# Nanobody substitutions against an Opitutae XRE family regulator

The target was an XRE family transcriptional regulator from Opitutae.

Target sequence: MKTQNLIPLDPPGTILLQEFIEPMGLTQKACAAGSGIPYVRFNELIHGKRRISGEYALRLGYFFQMEPQFWINLQADYDLRKASRVQGNLKNKIHPASELIAV

Starting nanobody, numbered sequentially along the chain: QVQLVESGGGLVQAGDSLRLSCAASGRDYEKYMLGWFRQAPGKERERVASIAGKRGFADYADSVKGRFTISRDNAKRTLYLQMNTLKPEDTAVYYCAAGKPGDPTYWGQGTQVTVSS

Predicted structure:
């Protein structure tokens, strides 16, 4: 599947809050209770102070009825896109392993 | 509070395409995550695809990735499922669903899709 790279660089917690919790009319407290994630940890996810772990992806997936993999991919996509925006032209600095073999 | 009516099912041959539609009505439609489920005879109902959020974050079952596309038109309150490269194992009753945590899931009546080899 082709994916356009026009999506704004939002942390996963911003997407969780603005695209799921707020539109559904839920509170963070209710979501923490329903997912079984302690409120302090849930708040950390929302504010980008805590990454979405595998356990939290399962809990969020079951609560919001999205595959747990959706939440893992959201975190991974953010991390990669953030790194890409910061690191510039790493390809100009990194020689592929095939260059070592082809000599 | 949400009513859902599916359409677009039918009998097709393997390799064909179909587009299912789901007309939604009722209050607070925008608060619900929308999805397509299917149930083949003698099997449990399974999720096919879902779409959530203003940006339309889509999620798909592995068995349909690359072949099916979920989309919606919020102005028409219509959810779509474009099904390409259909296979006999896609034969099922397809249901539109609307859900959010804390509420019962609302279901449409279902539309039959039959894919002959």
């Amino acid at each position: 599947m082709k994916t356009q790279n026009l999506i704004p660089l939002d942390p996963p917690g911003t997407i969780l809050l603005q695209e799921f919790i707020e539109p559904m009319g839920l509170t963070q407290k209710a979501c923490a209770a329903g997912s079984g994630i302690p409120y302090v940890r849930f708040n950390e996810l929302i504010h980008g102070k805590r990454r979405i772990s595998g356990e939290y992806a399962l809990r969020l997936g079951y609560f919001f009825q999205m595959e747990p993999q959706f939440w893992i991919n959201l975190q991974a996509d953010y991390d990669l896109r953030k790194a890409s925006r910061v690191q510039g032209n790493l390809k100009n600095k990194i020689h592929p392993a095939s260059e070592l073999i082809a000599v | 509070q949400v009513q859902l009516v599916e359409s677009g099912g039918g009998l097709v041959q393997a390799g064909d395409s179909l587009r299912l539609s789901c007309a939604a009505s009722g209050r607070d439609y925008e608060k619900y995550m929308l999805g397509w489920f299917r149930q083949a005879p003698g099997k449990e109902r399974e999720r096919v695809a879902s779409i959530a959020g203003k940006r339309g974050f889509a999620d798909y079952a592995d068995s349909v990735k690359g072949r099916f596309t979920i989309s919606r038109d919020n102005a028409k309150r219509t959810l779509y499922l474009q099904m390409n490269t259909l296979k006999p194992e896609d034969t099922a009753v397809y249901y539109c669903a609307a859900g959010k945590p804390g509420d019962p899931t609302y279901w449409g009546q279902g539309t039959q899709v039959t894919v002959s080899s």

All structures and effects here were predicted, and none came from measurement.

## 1. S50→K

Binder S50, in CDR2, only grazed target Q65 and M66. Modeled with lysine there, the nanobody appeared to bind better, and this mutant became the template, the best design so far and the base for further substitutions. K50 hydrogen-bonded to the backbone of target Q65, probably thanks to its longer reach. Binder M33 also gained contact with target M24, while binder K100 lost its hydrogen bond to that residue.

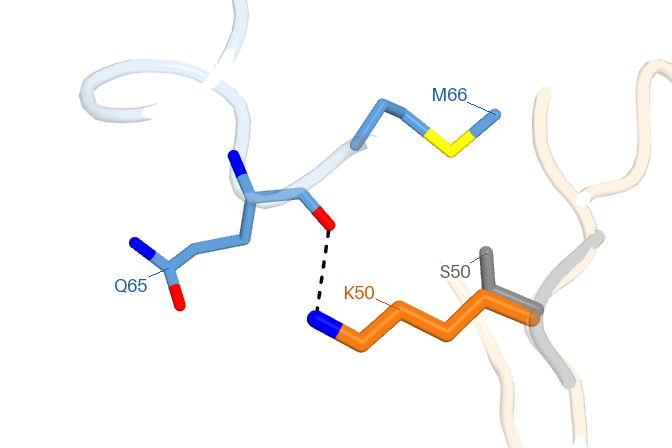
S50→K beside target Q65 and M66, with the old side chain gray, the new one orange and target residues blue. The close-ups each come from a single predicted structure, whose polar contacts are dashed; the description keeps to bonds found in a majority of the models.

## 2. F57→E/P101→M

Binder F57, in CDR2, lay against target I15, E19, F70 and L74, and binder P101, in CDR3, against target L26, F63 and F64. The pair seemed to hurt predicted binding severely and was dropped. No reliable pose emerged. A charge among hydrophobic residues or the loss of proline's rigid ring could each have been responsible.

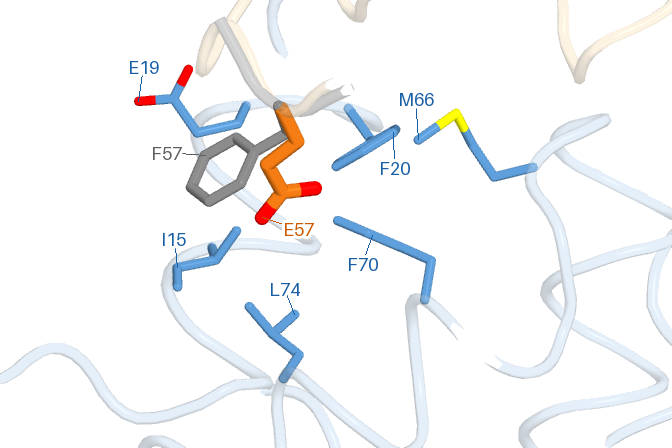
F57→E overlaid on the template's pose, near target I15, E19, F70 and L74.

## 3. E30→W/P101→S

Binder E30, in CDR1, brushed target P23, while binder P101 rested on target L26, F63 and F64. The mutant was predicted to bind far worse than the template, which stayed. It could not be placed with confidence. Since E30 contributed little contact, the small polar serine on a hydrophobic patch was the likelier cause.

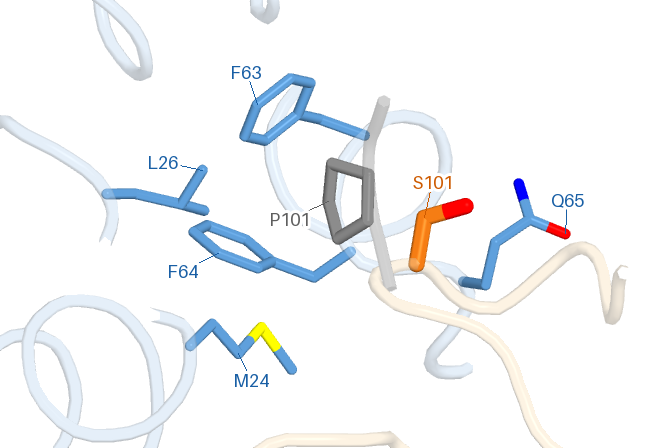
P101→S overlaid on the template's pose, near target L26, F63 and F64.

## 4. M33→W/A58→L

Binder M33, in CDR1, contacted target M24, Q65 and M66, and binder A58 skimmed target M66 and F70. The computed effect on binding was favorable, and the mutant became the template. W33 leaned on target Q65 and hydrogen-bonded to it, while L58 hardly reached target F70. Target M66 gained contact with binder A52 and lost it with binder D59, which also gave up its hydrogen bond to the target E67 backbone. Neither substitution could be credited alone.

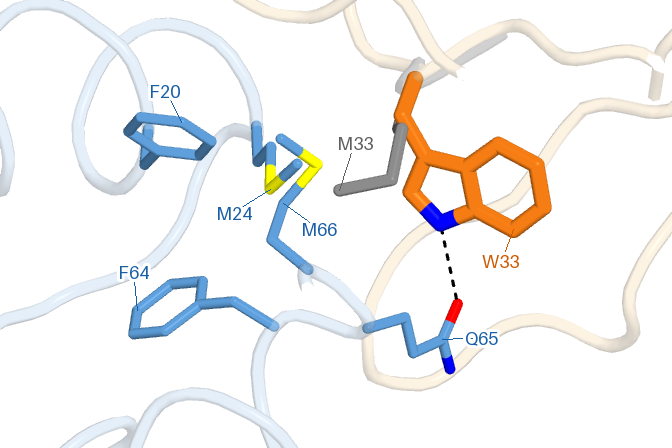
M33→W among target F20, M24, Q65 and M66.

## 5. W33→M/G99→F

Binder W33 was hydrogen-bonded to target Q65, which binder G99, in CDR3, scarcely reached. In the model, the pair appeared to enhance binding, giving a new template with K50, L58 and F99. The restored M33 settled against target F20, M24 and M66, and F99 covered target Q65. The gain plausibly came from engaging both surfaces at once.

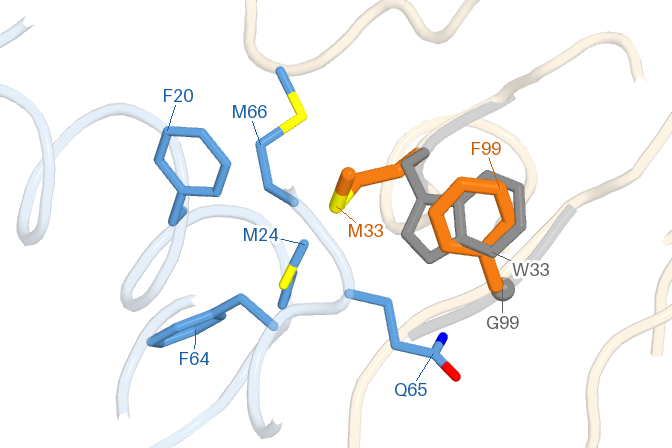
W33→M/G99→F with target F20, M24, Q65 and M66.

## 6. K100→R

In the template, binder K100 lay along target M24 and hydrogen-bonded to its backbone. Arginine seemed not to matter for predicted binding and was not kept. R100 made the same contacts, suggesting that either long, basic side chain served. Binder M33 shifted from target F20 and M24 to Q65.

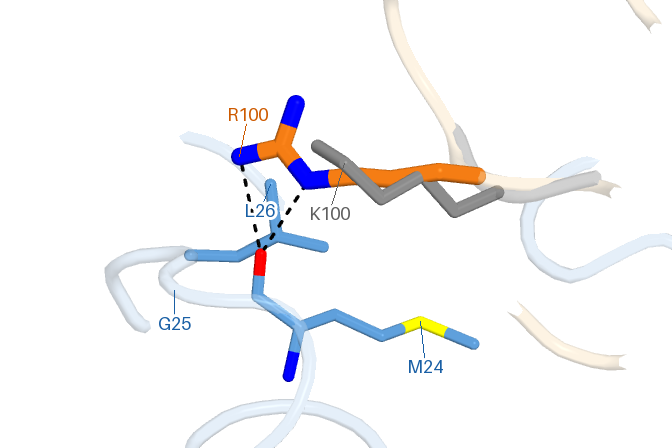
K100→R beside target M24, G25 and L26.

## 7. F99→I

Binder F99 rested on target Q65. Isoleucine left expected binding on par with the template, so F99 stayed. I99 also lay against Q65, implying that this contact needed no aromatic ring. Binder M33 again traded target F20 and M24 for Q65.

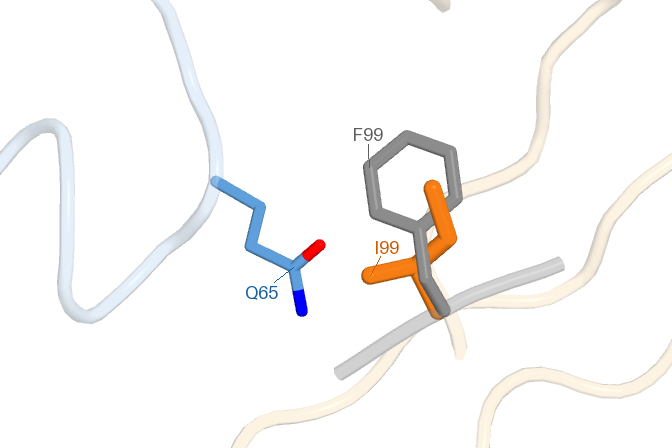
F99→I beside target Q65.

## 8. F57→Y/P101→I

Binder F57 touched target I15, E19 and F70, and binder P101 touched target M24, L26, F63 and F64. The predicted effect on binding was strongly unfavorable, and the template stood. No dependable pose was found. Keeping one position aromatic and the other hydrophobic was not enough, so exact shape may have mattered at either or both.

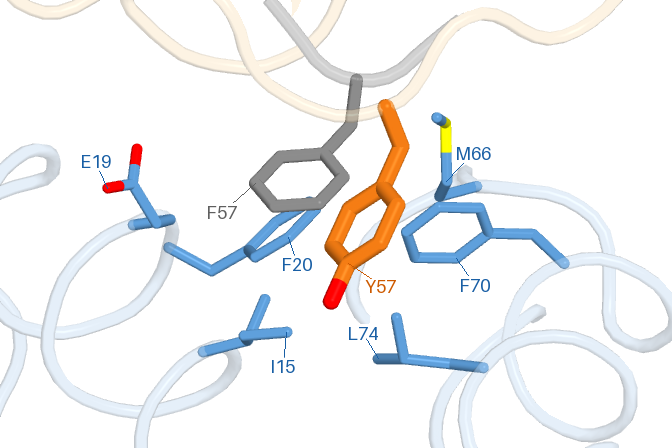
F57→Y overlaid on the template's pose, near target I15, E19 and F70.

## 9. R55→M/T105→L

Binder R55, in CDR2, formed a salt bridge with target D10 and met target E19 through packing and a backbone hydrogen bond. Binder T105 grazed target Q65. As modeled, the pair appeared to impair binding and was dropped. M55 kept the E19 contacts, L105 remained peripheral, and binder D59 left target M66. The lost salt bridge was the likeliest cost.

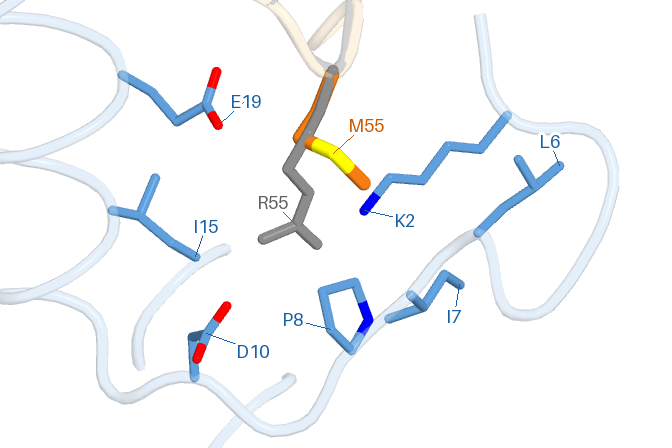
R55→M near target D10, I15 and E19.

## 10. A52→F/D59→V

In CDR2, binder A52 sat against target F20 and M66, while binder D59 touched M66 close to the like charge of target E67. The pair seemed to hurt computed binding badly, leaving the template unchanged. F52 added contact with target F70, and binder R55 gained a salt bridge to target E19, but V59 made only glancing contact and binder K50 came off M66. Crowding by the ring or looser packing around M66 might have outweighed relief of the charge repulsion.

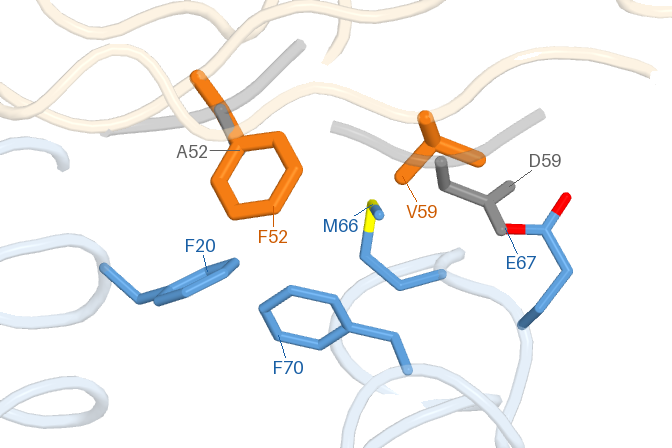
A52→F/D59→V with target F20, M66, E67 and F70.

## 11. R55→N/P101→W

Binder R55 engaged target D10 and E19, and binder P101 nestled among target M24, L26, F63 and F64. In predicted binding the mutant was far inferior to the template and was set aside. Its placement was uncertain. Asparagine cannot form a salt bridge, and tryptophan was perhaps too large for proline's site.

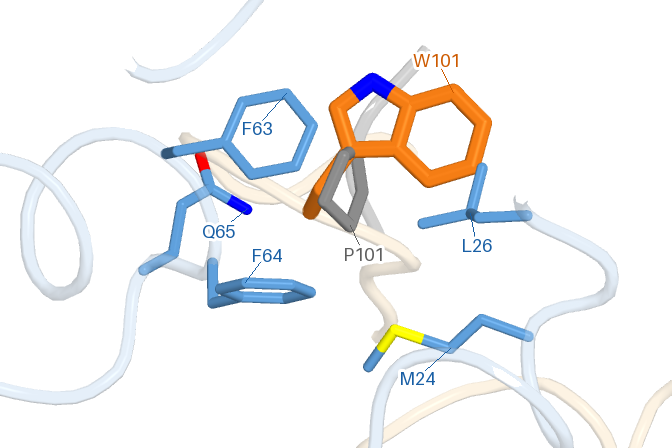
P101→W overlaid on the template's pose, near target M24, L26, F63 and F64.

## 12. F57→Y/P101→Y

Binder F57 covered target I15, E19 and F70, and binder P101 occupied the patch around target F63 and F64. The computed effect on binding was highly unfavorable, and the template was retained. Without a trustworthy pose, contacts could not explain the result. Every mutant lacking P101 had fared this way, which implicated the proline, although it was never changed alone.

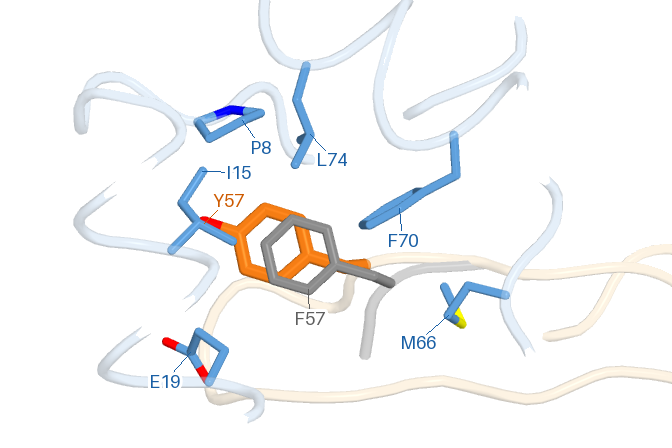
F57→Y near target I15, E19, F70 and L74.

## 13. F99→Y/K100→Y

Binder F99 contacted target Q65, and binder K100 held target M24. The modeled tyrosines appeared to weaken binding and were not kept. Y99 added a hydrogen bond to the target F63 backbone and contact with F64, while Y100 kept the M24 interactions and reached target L26. Binder P101, however, lost L26 and F64, so the rings may have displaced it.

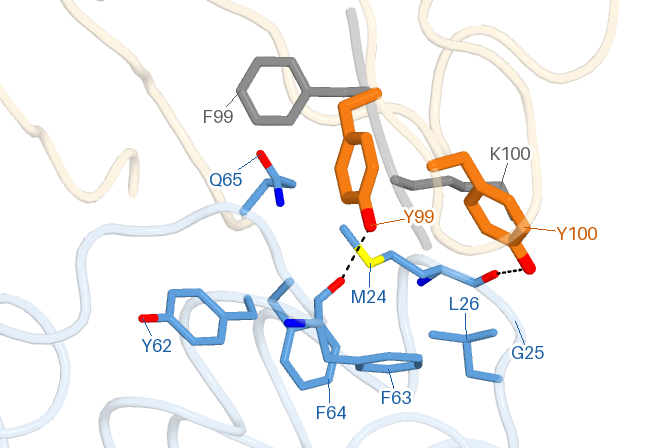
F99→Y/K100→Y with target M24, L26, F63, F64 and Q65.

## 14. A52→L

Binder A52 lay against target F20 and M66. Leucine seemed to make little difference to predicted binding, and alanine stayed. L52 kept both contacts. Binder K54 gained contacts with target E19 and P23, while binder K50 and D59 left target M66, changes that possibly canceled out.

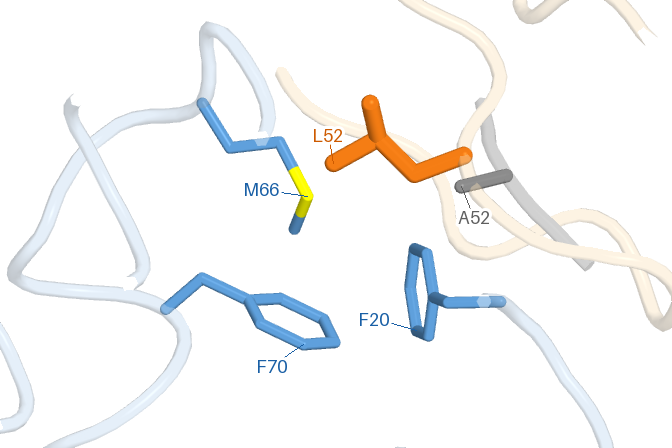
A52→L beside target F20, M66 and F70.

## 15. K54→L/F99→I

Binder K54 made a backbone hydrogen bond to target E19, and binder F99 sat on target Q65. The mutant was expected to bind about as well as the template, which remained. Both interactions survived, the first presumably because it did not depend on the side chain. Binder M33 shifted as in mutant 7.

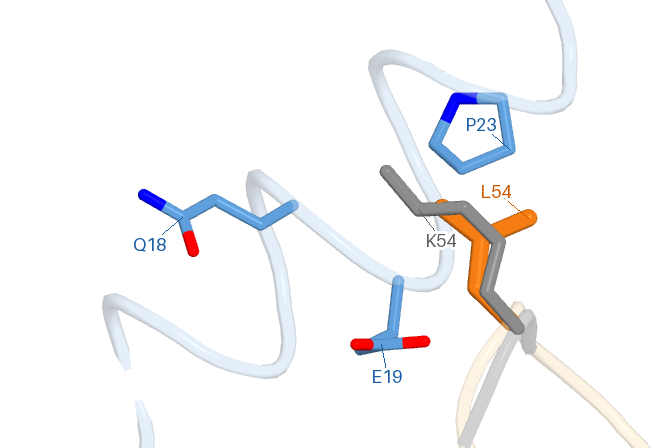
K54→L near target Q18, E19 and P23.

## 16. M33→E

Binder M33 was tucked against target F20, M24 and M66. The predicted effect on binding was sharply unfavorable, and methionine stayed. E33 still touched M24 and M66 but lost F20. Burying a charge among these hydrophobic residues probably cost more than binder K54 and R55 recovered through added contacts with target E19.

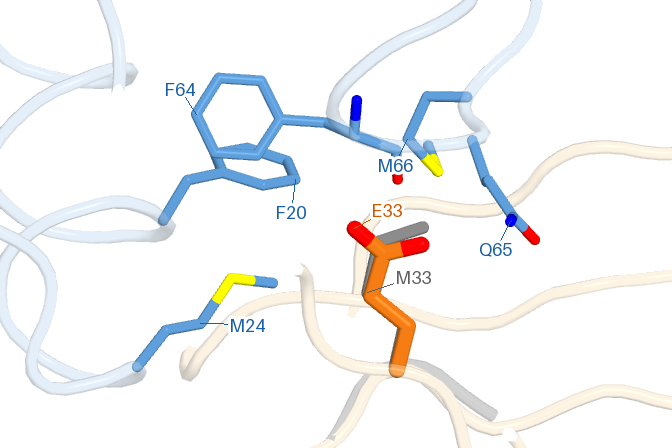
M33→E among target F20, M24 and M66.

## Final design and target preferences

The best design was mutant 5, which differed from the start by S50→K/A58→L/G99→F. It was predicted to bind far better than the start, with a confidently modeled interface.

Final sequence: QVQLVESGGGLVQAGDSLRLSCAASGRDYEKYMLGWFRQAPGKERERVAKIAGKRGFLDYADSVKGRFTISRDNAKRTLYLQMNTLKPEDTAVYYCAAFKPGDPTYWGQGTQVTVSS

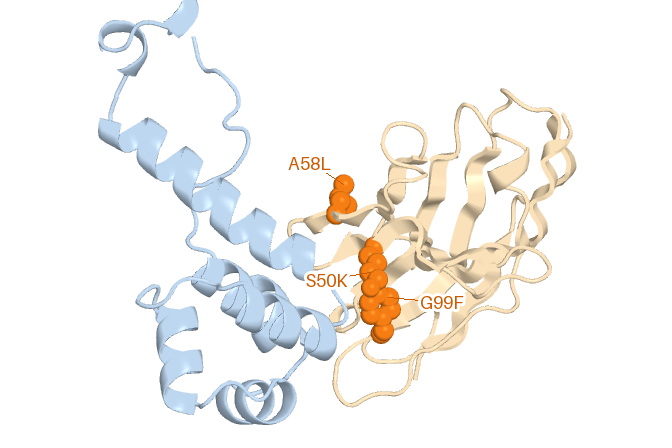
The final complex, with the target pale blue, the binder pale orange and side chains that differ from the start as orange spheres.

The predictions favored a binder with well-fitted nonpolar side chains: M33 on target F20, M24 and M66, F57 on target I15 and F70, and P101 on target M24, L26, F63 and F64. The case for F57 rested mainly on its contacts, since it changed only alongside P101. Binder position 99 accepted phenylalanine or isoleucine against target Q65, and position 52 accepted alanine or leucine.

Around this core they favored long, basic side chains. Binder K50 reached the target Q65 backbone and joined binder R47 in pairing with target E67. Binder R55 paired with target D10, and lysine or arginine at binder position 100 held the target M24 backbone.

The predictions argued most directly against a negative charge at binder position 33. On the evidence of paired substitutions, they also disfavored replacing P101, removing the charge of R55, combining F52 with V59, and placing tyrosines at both 99 and 100.